Student: A loop tryptophan of the bacterial protein YyaQ sits in a patch of aromatic residues, bordered by lysines and arginines. A helical minibinder is modelled against that site.

The target sequence is: MNQREFLLTHAANQYGISPEYLWEKLPSYAVLRHNNVRAKWFALIANVPKIKLGLKGEGNVEIANFKCIPELVGVLRQDKNILPAYHMNKEHWITVVLDNGIPDDELCQFQLMEESYRLTER

The starting binder is: SALEAFVREVAERAARKAAGEELTEDEQDDQDQVQFQANALAEAGVPLEEILEQPFKNFLVRHPDWLARQ

Backbone model:
Amino acid sequence: MNQREFLLTHAANQYGISPEYLWEKLPSYAVLRHNNVRAKWFALIANVPKIKLGLKGEGNVEIANFKCIPELVGVLRQDKNILPAYHMNKEHWITVVLDNGIPDDELCQFQLMEESYRLTER
Amino acid sequence: SALEAFVREVAERAARKAAGEELTEDEQDDQDQVQFQANALAEAGVPLEEILEQPFKNFLVRHPDWLARQ
């Protein structure tokens, strides 16, 4: 199971949230947002060219954007798989390169998607 | 038009932030979503005059009474 499918499965099982594909021109871009009245986004999963992320090599990579408290952004970006947020506010968001060695439990269990979910729940 | 009013709100928030004002959490989240969508759609080749149409629709999901207030 690739990590896009892992994240989508986790969101469905734990939060009851299915992905939304909001843009015809960006068919790989999946938004996970709350079912509440505020409907804030807590994750964005996309397939993007490596060159757009400053990564070496040809082709595309899967990424996920998560909201993060600003005090942790700098620490988290010490991981080679965690980049400055792609197209989002770099003070409050991070980009995680998927299927590139980050453990599944780090994606969900402690710091990344679960933290973003809690920060956007209100 | 309603879209024009939305565009003005986005611009006003950006100007407040640039002047050093701290936006509310909801305002910042709205701006983050607009910024992402505008950047991604521009890279995908969406014409400039259409760039904010989809962000406006997504904004209305979060602000169901906004149209009535305009």
């Amino acid at each position: 199971m690739n990590q896009r499918e892992f994240l989508l499965t986790h969101a469905a099982n734990q939060y009851g949230i299915s992905p939304e594909y909001l843009w015809e021109k960006l068919p790989s871009y999946a938004v996970l947002r709350h079912n509440n009245v505020r409907a804030k986004w807590f994750a964005l999963i996309a397939n993007v060219p490596k060159i757009k992320l400053g990564l070496k090599g040809e082709g595309n990579v899967e990424i996920a954007n998560f909201k993060c408290i600003p005090e942790l952004v700098g620490v988290l970006r010490q991981d080679k798989n965690i980049l400055p947020a792609y197209h989002m506010n770099k003070e409050h968001w991070i980009t995680v390169v998927l299927d590139n060695g980050i453990p599944d439990d780090e994606l969900c269990q402690f710091q990344l998607m679960e933290e973003s979910y809690r920060l956007t729940e209100r | 038009s309603a879209l024009e009013a939305f565009v003005r709100e986005v611009a006003e928030r950006a100007a407040r932030k640039a002047a050093g004002e701290e936006l509310t959490e909801d305002e910042q989240d709205d701006q983050d979503q607009v910024q992402f969508q505008a950047n991604a759609l521009a890279e995908a080749g969406v014409p400039l005059e259409e760039i904010l149409e989809q962000p406006f629709k997504n904004f209305l999901v979060r602000h169901p009474d906004w149209l009535a207030r305009q």

How do they meet?

Tutor: That tryptophan is the target's Trp41. The binder's second helix lies across it, setting Phe36 among the target's Trp23, Tyr29, Trp41, Leu44, His87 and Met88, while its third helix adds contacts alongside. All structures and outcomes here are model predictions, so experiments might show something different.

Student: The first step mutates the binder's glutamate 25 to glutamine and aspartate 26 to alanine. What happens?

Tutor: The pair is predicted to destabilize the complex greatly. In the second helix, Glu25 forms a salt bridge with the target's Arg122, and Asp26 with its Arg38 and Lys40. With both charges gone, the binder cannot be placed reliably. Lost charge pairing is a likely cause, though the two mutations cannot be separated.

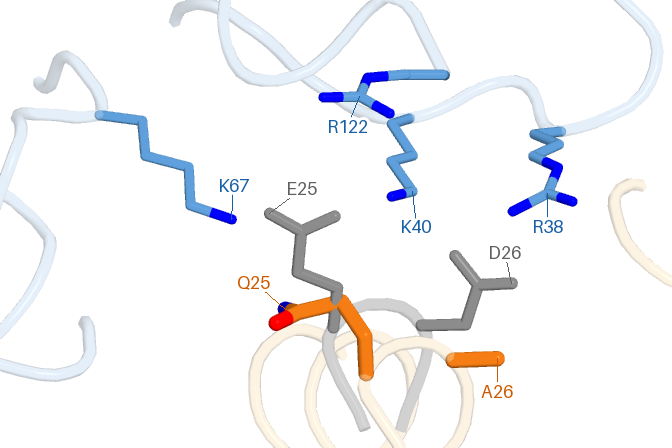
Glutamate 25 to glutamine and aspartate 26 to alanine, with the target's Arg38, Lys40, Lys67 and Arg122 (old side chains gray, new orange, target blue). Here and below, any dashes link polar atoms that lie close in one sampled model; a bond that most other predictions lack is treated as absent in the text.

Student: What about aspartate 26 to glutamate, with asparagine 39 to serine?

Tutor: That ranks lower than the starting design. Glu26 keeps the charge but loses the salt bridges. Ser39 stays against the target's His87 and adds a hydrogen bond to it, yet the binder's Phe36, Gln37 and Arg62 lose hydrogen bonds across the interface.

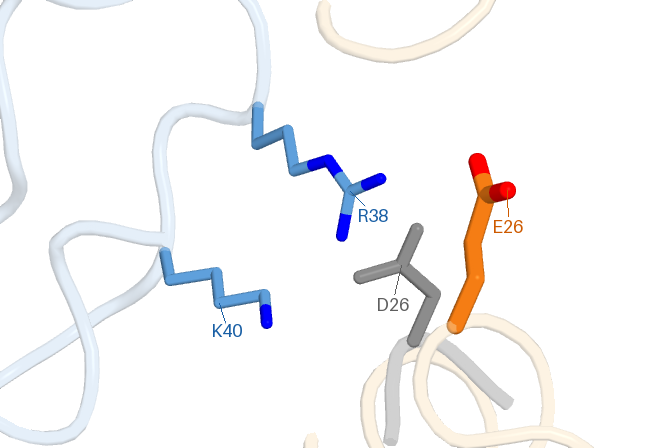
Aspartate 26 to glutamate, with the target's Arg38 and Lys40.

Student: And glutamine 35 to serine?

Tutor: The ranking is essentially unchanged, so the starting design remains the current lead. Gln35 only grazes the target's His87, Met88 and Asn89, and serine grazes just His87. There seems little to lose by shortening it.

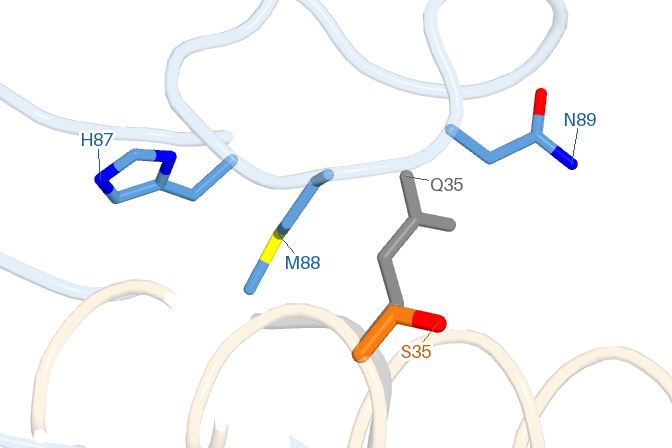
Glutamine 35 to serine, with the target's His87, Met88 and Asn89.

Student: How do phenylalanine 36 to methionine and leucine 41 to isoleucine fare?

Tutor: This variant is predicted to bind more weakly, and its placement is uncertain. Phe36 fills the aromatic pocket, and the binder's Leu41 rests on the target's Trp23. Methionine lacks a flat ring, while isoleucine branches closer to the backbone than leucine, so either could spoil the fit.

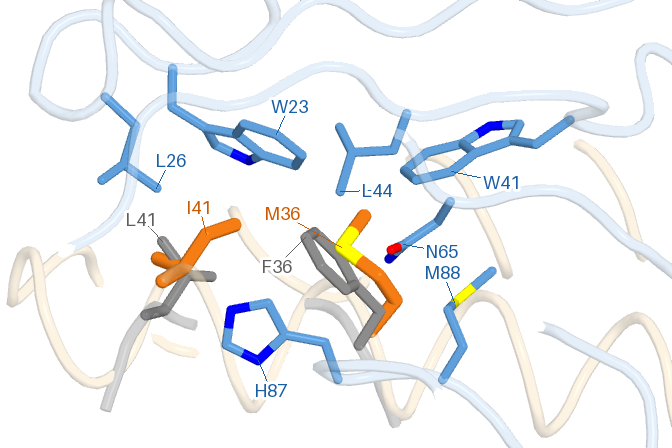
Phenylalanine 36 to methionine and leucine 41 to isoleucine, with target residues including Trp23, Trp41, Leu44 and His87.

Student: Take phenylalanine 36 to isoleucine, with glutamate 43 to glutamine.

Tutor: It ranks far lower, with no dependable binding arrangement. Besides the ring, it removes the charge of Glu43, which lies against the target's Lys52 and hydrogen bonds to its Tyr86 and His87. Both replacements of Phe36 are consistent with a preference for an aromatic ring, but neither comes alone.

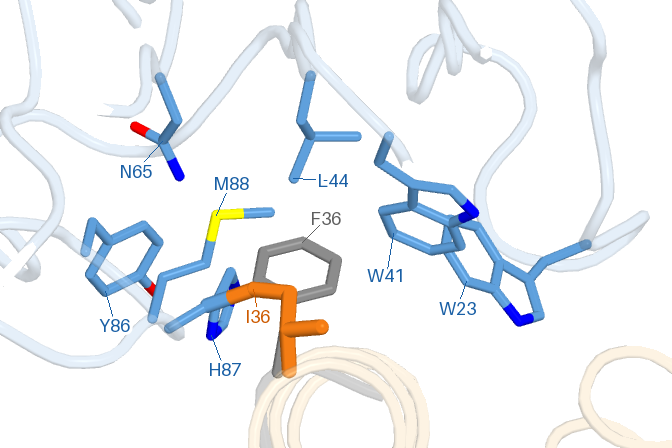
Phenylalanine 36 to isoleucine, with target residues including Trp23, Trp41, Leu44, His87 and Met88.

Student: What does aspartate 26 to glutamate do by itself?

Tutor: It is predicted to destabilize the complex. Glu26 again has no lasting contact with the target's Arg38 or Lys40. The binder's Glu43 gains a salt bridge to the target's Lys52, but fits less closely against His87. Since the charge is unchanged, aspartate's shorter reach probably matters at position 26.

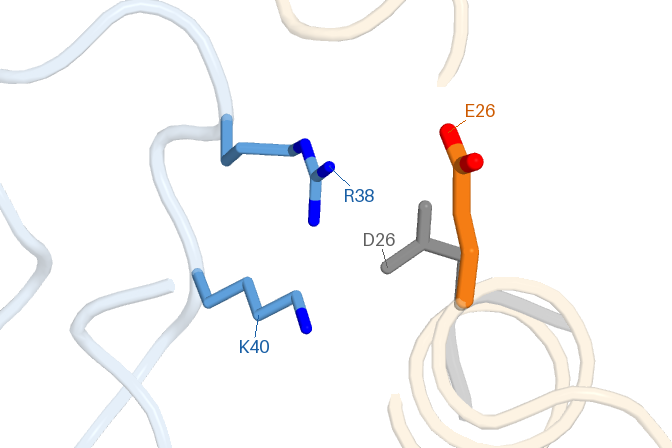
Aspartate 26 to glutamate, with the target's Arg38 and Lys40.

Student: Now aspartate 26 to tyrosine, plus valine 46 to glutamine?

Tutor: Much weaker binding is predicted, and the model finds no convincing placement. Tyrosine puts a bulky neutral ring where the short acid pairs with positive charges. Glutamine replaces a loop valine that leans on the target's Lys25. The result fits the preference for Asp26, though the loop mutation may contribute.

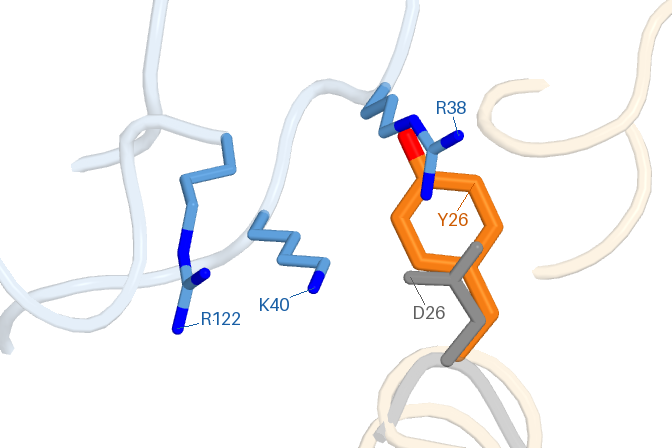
Aspartate 26 to tyrosine, laid onto the earlier design's pose, with the target's Arg38, Lys40 and Arg122.

Student: What comes of glutamate 43 to arginine?

Tutor: This single mutation ranks far below the current lead. The contacts of Glu43 with the target's Lys52, Tyr86 and His87 give way to an uncertain pose. Arginine brings a positive charge near the lysine and cannot accept hydrogen bonds as a carboxylate does, which plausibly explains the drop.

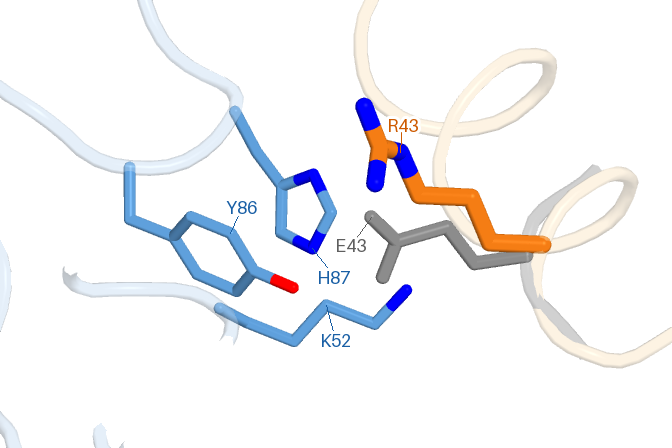
Glutamate 43 to arginine, with the target's Lys52, Tyr86 and His87.

Student: And glutamine 37 to leucine with valine 61 to phenylalanine?

Tutor: Together they are predicted to destabilize the complex severely, leaving the binder's position unresolved. Gln37 lies against the target's Trp23 and Trp41 and hydrogen bonds to Trp23, a bond leucine's side chain cannot make. Val61, in the third helix, only brushes the target's Arg33, and a large ring there might crowd its surroundings. Either could be responsible.

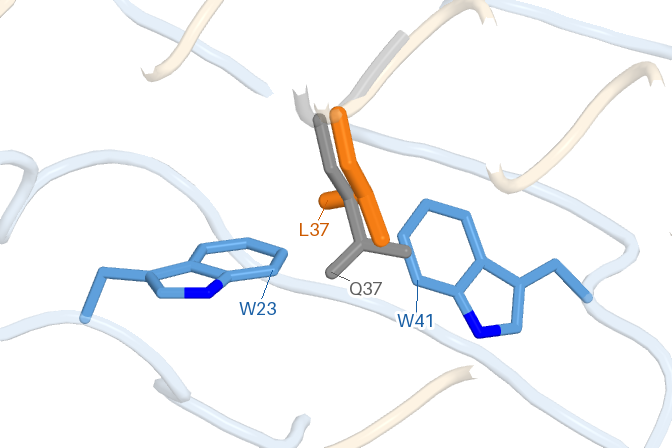
Glutamine 37 to leucine, with the target's Trp23 and Trp41.

Student: How about glutamine 33 to glutamate?

Tutor: It is predicted to bind much more tightly and becomes the current lead. Gln33 rests on the target's Trp41 and hydrogen bonds to its backbone. Glu33 does both and adds a bond to the side chain. A carboxylate is a good acceptor for the indole NH, and probably suits the positive surroundings too. Elsewhere, the binder's Glu25 and Glu43 gain salt bridges to the target's Lys67 and Lys52, and Asn39 bonds to the backbone of the target's His87.

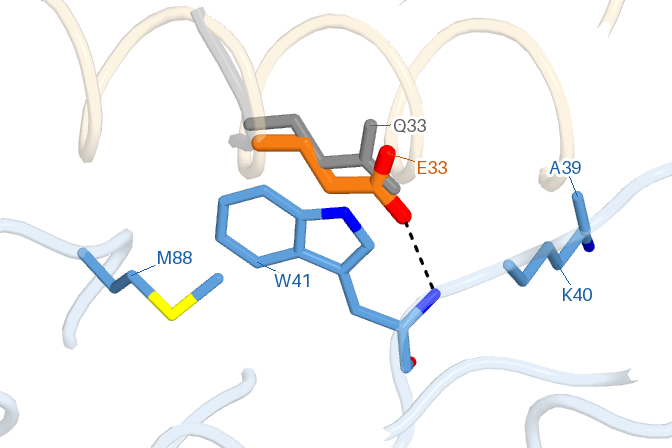
Glutamine 33 to glutamate, with the target's Ala39, Lys40, Trp41 and Met88.

Student: On that design, what about glutamate 25 to methionine and glutamine 28 to arginine?

Tutor: The combination ranks lower. Met25 gives up the salt bridges to the target's Lys67 and Arg122, and only skims Lys40 and Lys67. Arg28 settles against the target's His92, which Gln28 hardly reaches. That contact apparently fails to offset the lost pairing, though the added positive charge could itself be a cost.

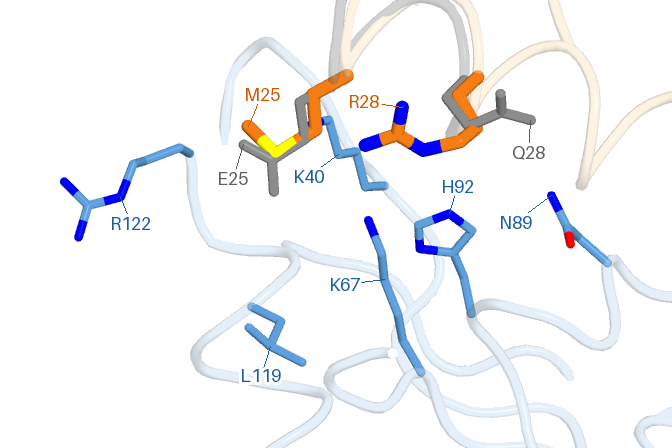
Glutamate 25 to methionine and glutamine 28 to arginine, with target residues including Lys40, Lys67, His92 and Arg122.

Student: What follows from aspartate 29 to alanine with glutamine 35 to arginine?

Tutor: They are predicted to stabilize the complex, and both carry forward. Ala29 still touches the target's Lys40 but loses the salt bridges to Lys40 and Lys67. Arg35 lies along the target's His87 and Met88, which glutamine only grazes. The binder's Asn58 gains hydrogen bonds to the target's Arg33 and Trp41, while Glu25 lets go of the target's Lys67, and Asp32 of its Asn89. Arginine's reach may help, as may alanine's taste for helices, but neither is tested alone.

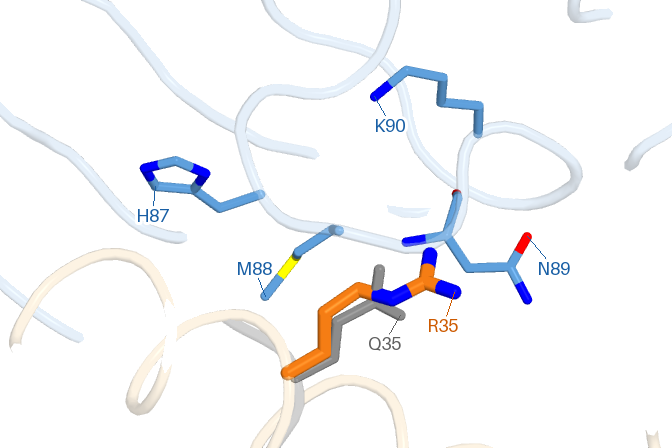
Glutamine 35 to arginine, with the target's His87, Met88, Asn89 and Lys90.

Student: And asparagine 39 to histidine, with glutamine 54 to methionine?

Tutor: That falls far lower in the ranking. His39 lies against the target's His87 much as asparagine does, but Met54, in the third helix, loses glutamine's contact with the target's Trp23. The binder's Gln37 and Leu41 also lose interactions with Trp23, and Glu33 loses its bond to the side chain of the target's Trp41. Despite new contacts from the binder's Ala40 and Glu43, the fit around the tryptophans seems disturbed.

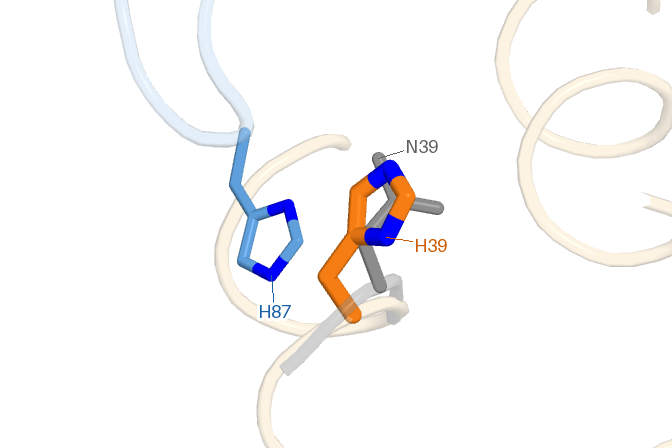
Asparagine 39 to histidine, with the target's His87.

Student: What about lysine 17 to alanine and proline 47 to glycine?

Tutor: This ranks higher, and both mutations join the current lead. Lys17, in the first helix, scarcely meets the target's Asn89, and Ala17 has no persistent contact. Loop position 47 has none before or after. The salt bridge from the binder's Glu43 to the target's Lys52 shows up again, but the contacts at the mutated positions do not explain the gain.

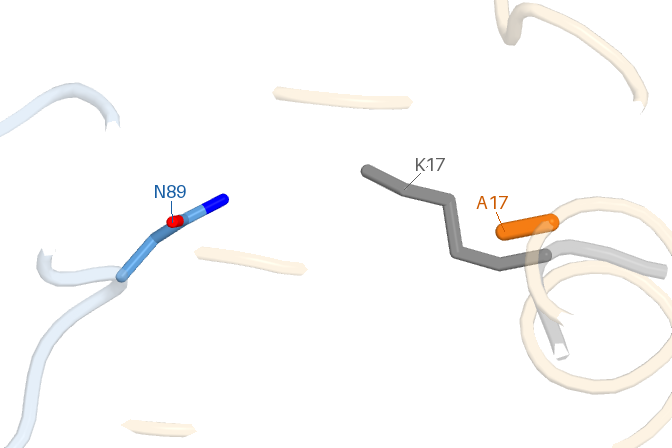
Lysine 17 to alanine, with the target's Asn89.

Student: How do aspartate 32 to asparagine and arginine 35 to asparagine compare?

Tutor: They are predicted to bind far more weakly, with no trustworthy pose. In the current lead, Asp32 hydrogen bonds to the target's Asn89 and Trp93, while Arg35 lies against its Met88 and Asn89. A neutral amide at 32 should accept hydrogen bonds less strongly, and one at 35 has less reach, so both may contribute.

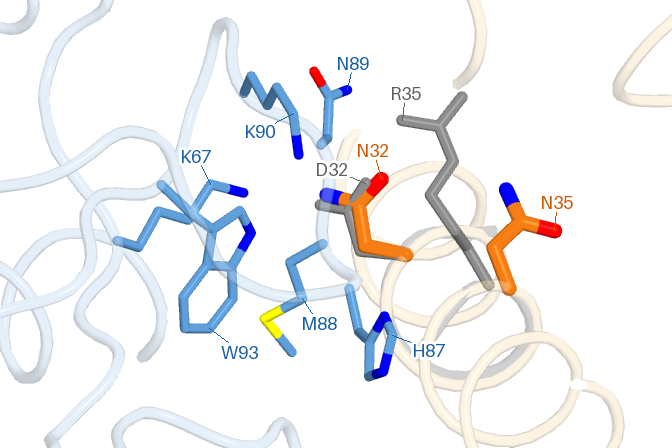
Aspartate 32 and arginine 35 to asparagine, laid onto the earlier design's pose, with target residues including Met88, Asn89 and Trp93.

Student: And aspartate 32 to glutamate, with glutamine 54 to asparagine?

Tutor: This ranks much lower than the current lead. Glu32 keeps the bond to the target's Trp93 and gains a salt bridge to its Lys67, but loses Asn89. The shorter Asn54 hardly reaches the target's Trp23. The binder's Arg35, Phe36 and Asn58 also lose interactions, suggesting that side-chain length matters at one or both mutated positions.

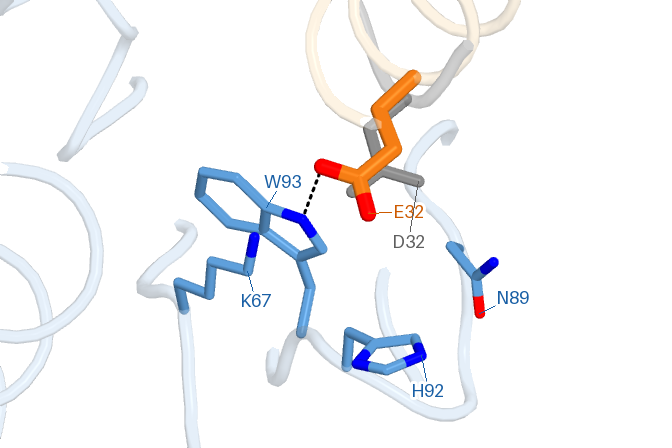
Aspartate 32 to glutamate, with the target's Lys67, Asn89, His92 and Trp93.

Student: Which design comes out best overall?

Tutor: The one carrying Ala17, Ala29, Glu33, Arg35 and Gly47. It ranks far higher than the start, and its interface is predicted with confidence.

Its sequence is: SALEAFVREVAERAARAAAGEELTEDEQADQDEVRFQANALAEAGVGLEEILEQPFKNFLVRHPDWLARQ

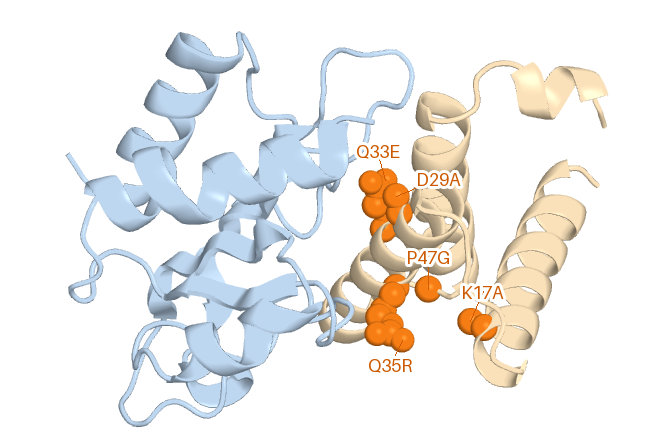
The final complex, with the target pale blue, the binder pale orange and side chains that differ from the start as orange spheres.

Student: So what does this target want from a binder?

Tutor: The predictions favor a helix that sets a ring, Phe36, into the aromatic pocket and surrounds it with well-placed acids. Single mutations give the clearest evidence: glutamate at 33 for the target's Trp41, the short aspartate at 26 for its Arg38 and Lys40, and glutamate over arginine at 43, by its Lys52, Tyr86 and His87.

Paired mutations suggest, less firmly, keeping that ring, Glu25 for the target's Arg122, Asp32 for its Asn89 and Trp93, and Gln37, Leu41 and Gln54 around its Trp23. Arginine is favored at 35 in company with Ala29, which shows that some salt bridges can be spared. The things to avoid are lengthening the acid at 26, putting a positive charge at 43, and trading away the fit around the target's tryptophans for new contacts elsewhere.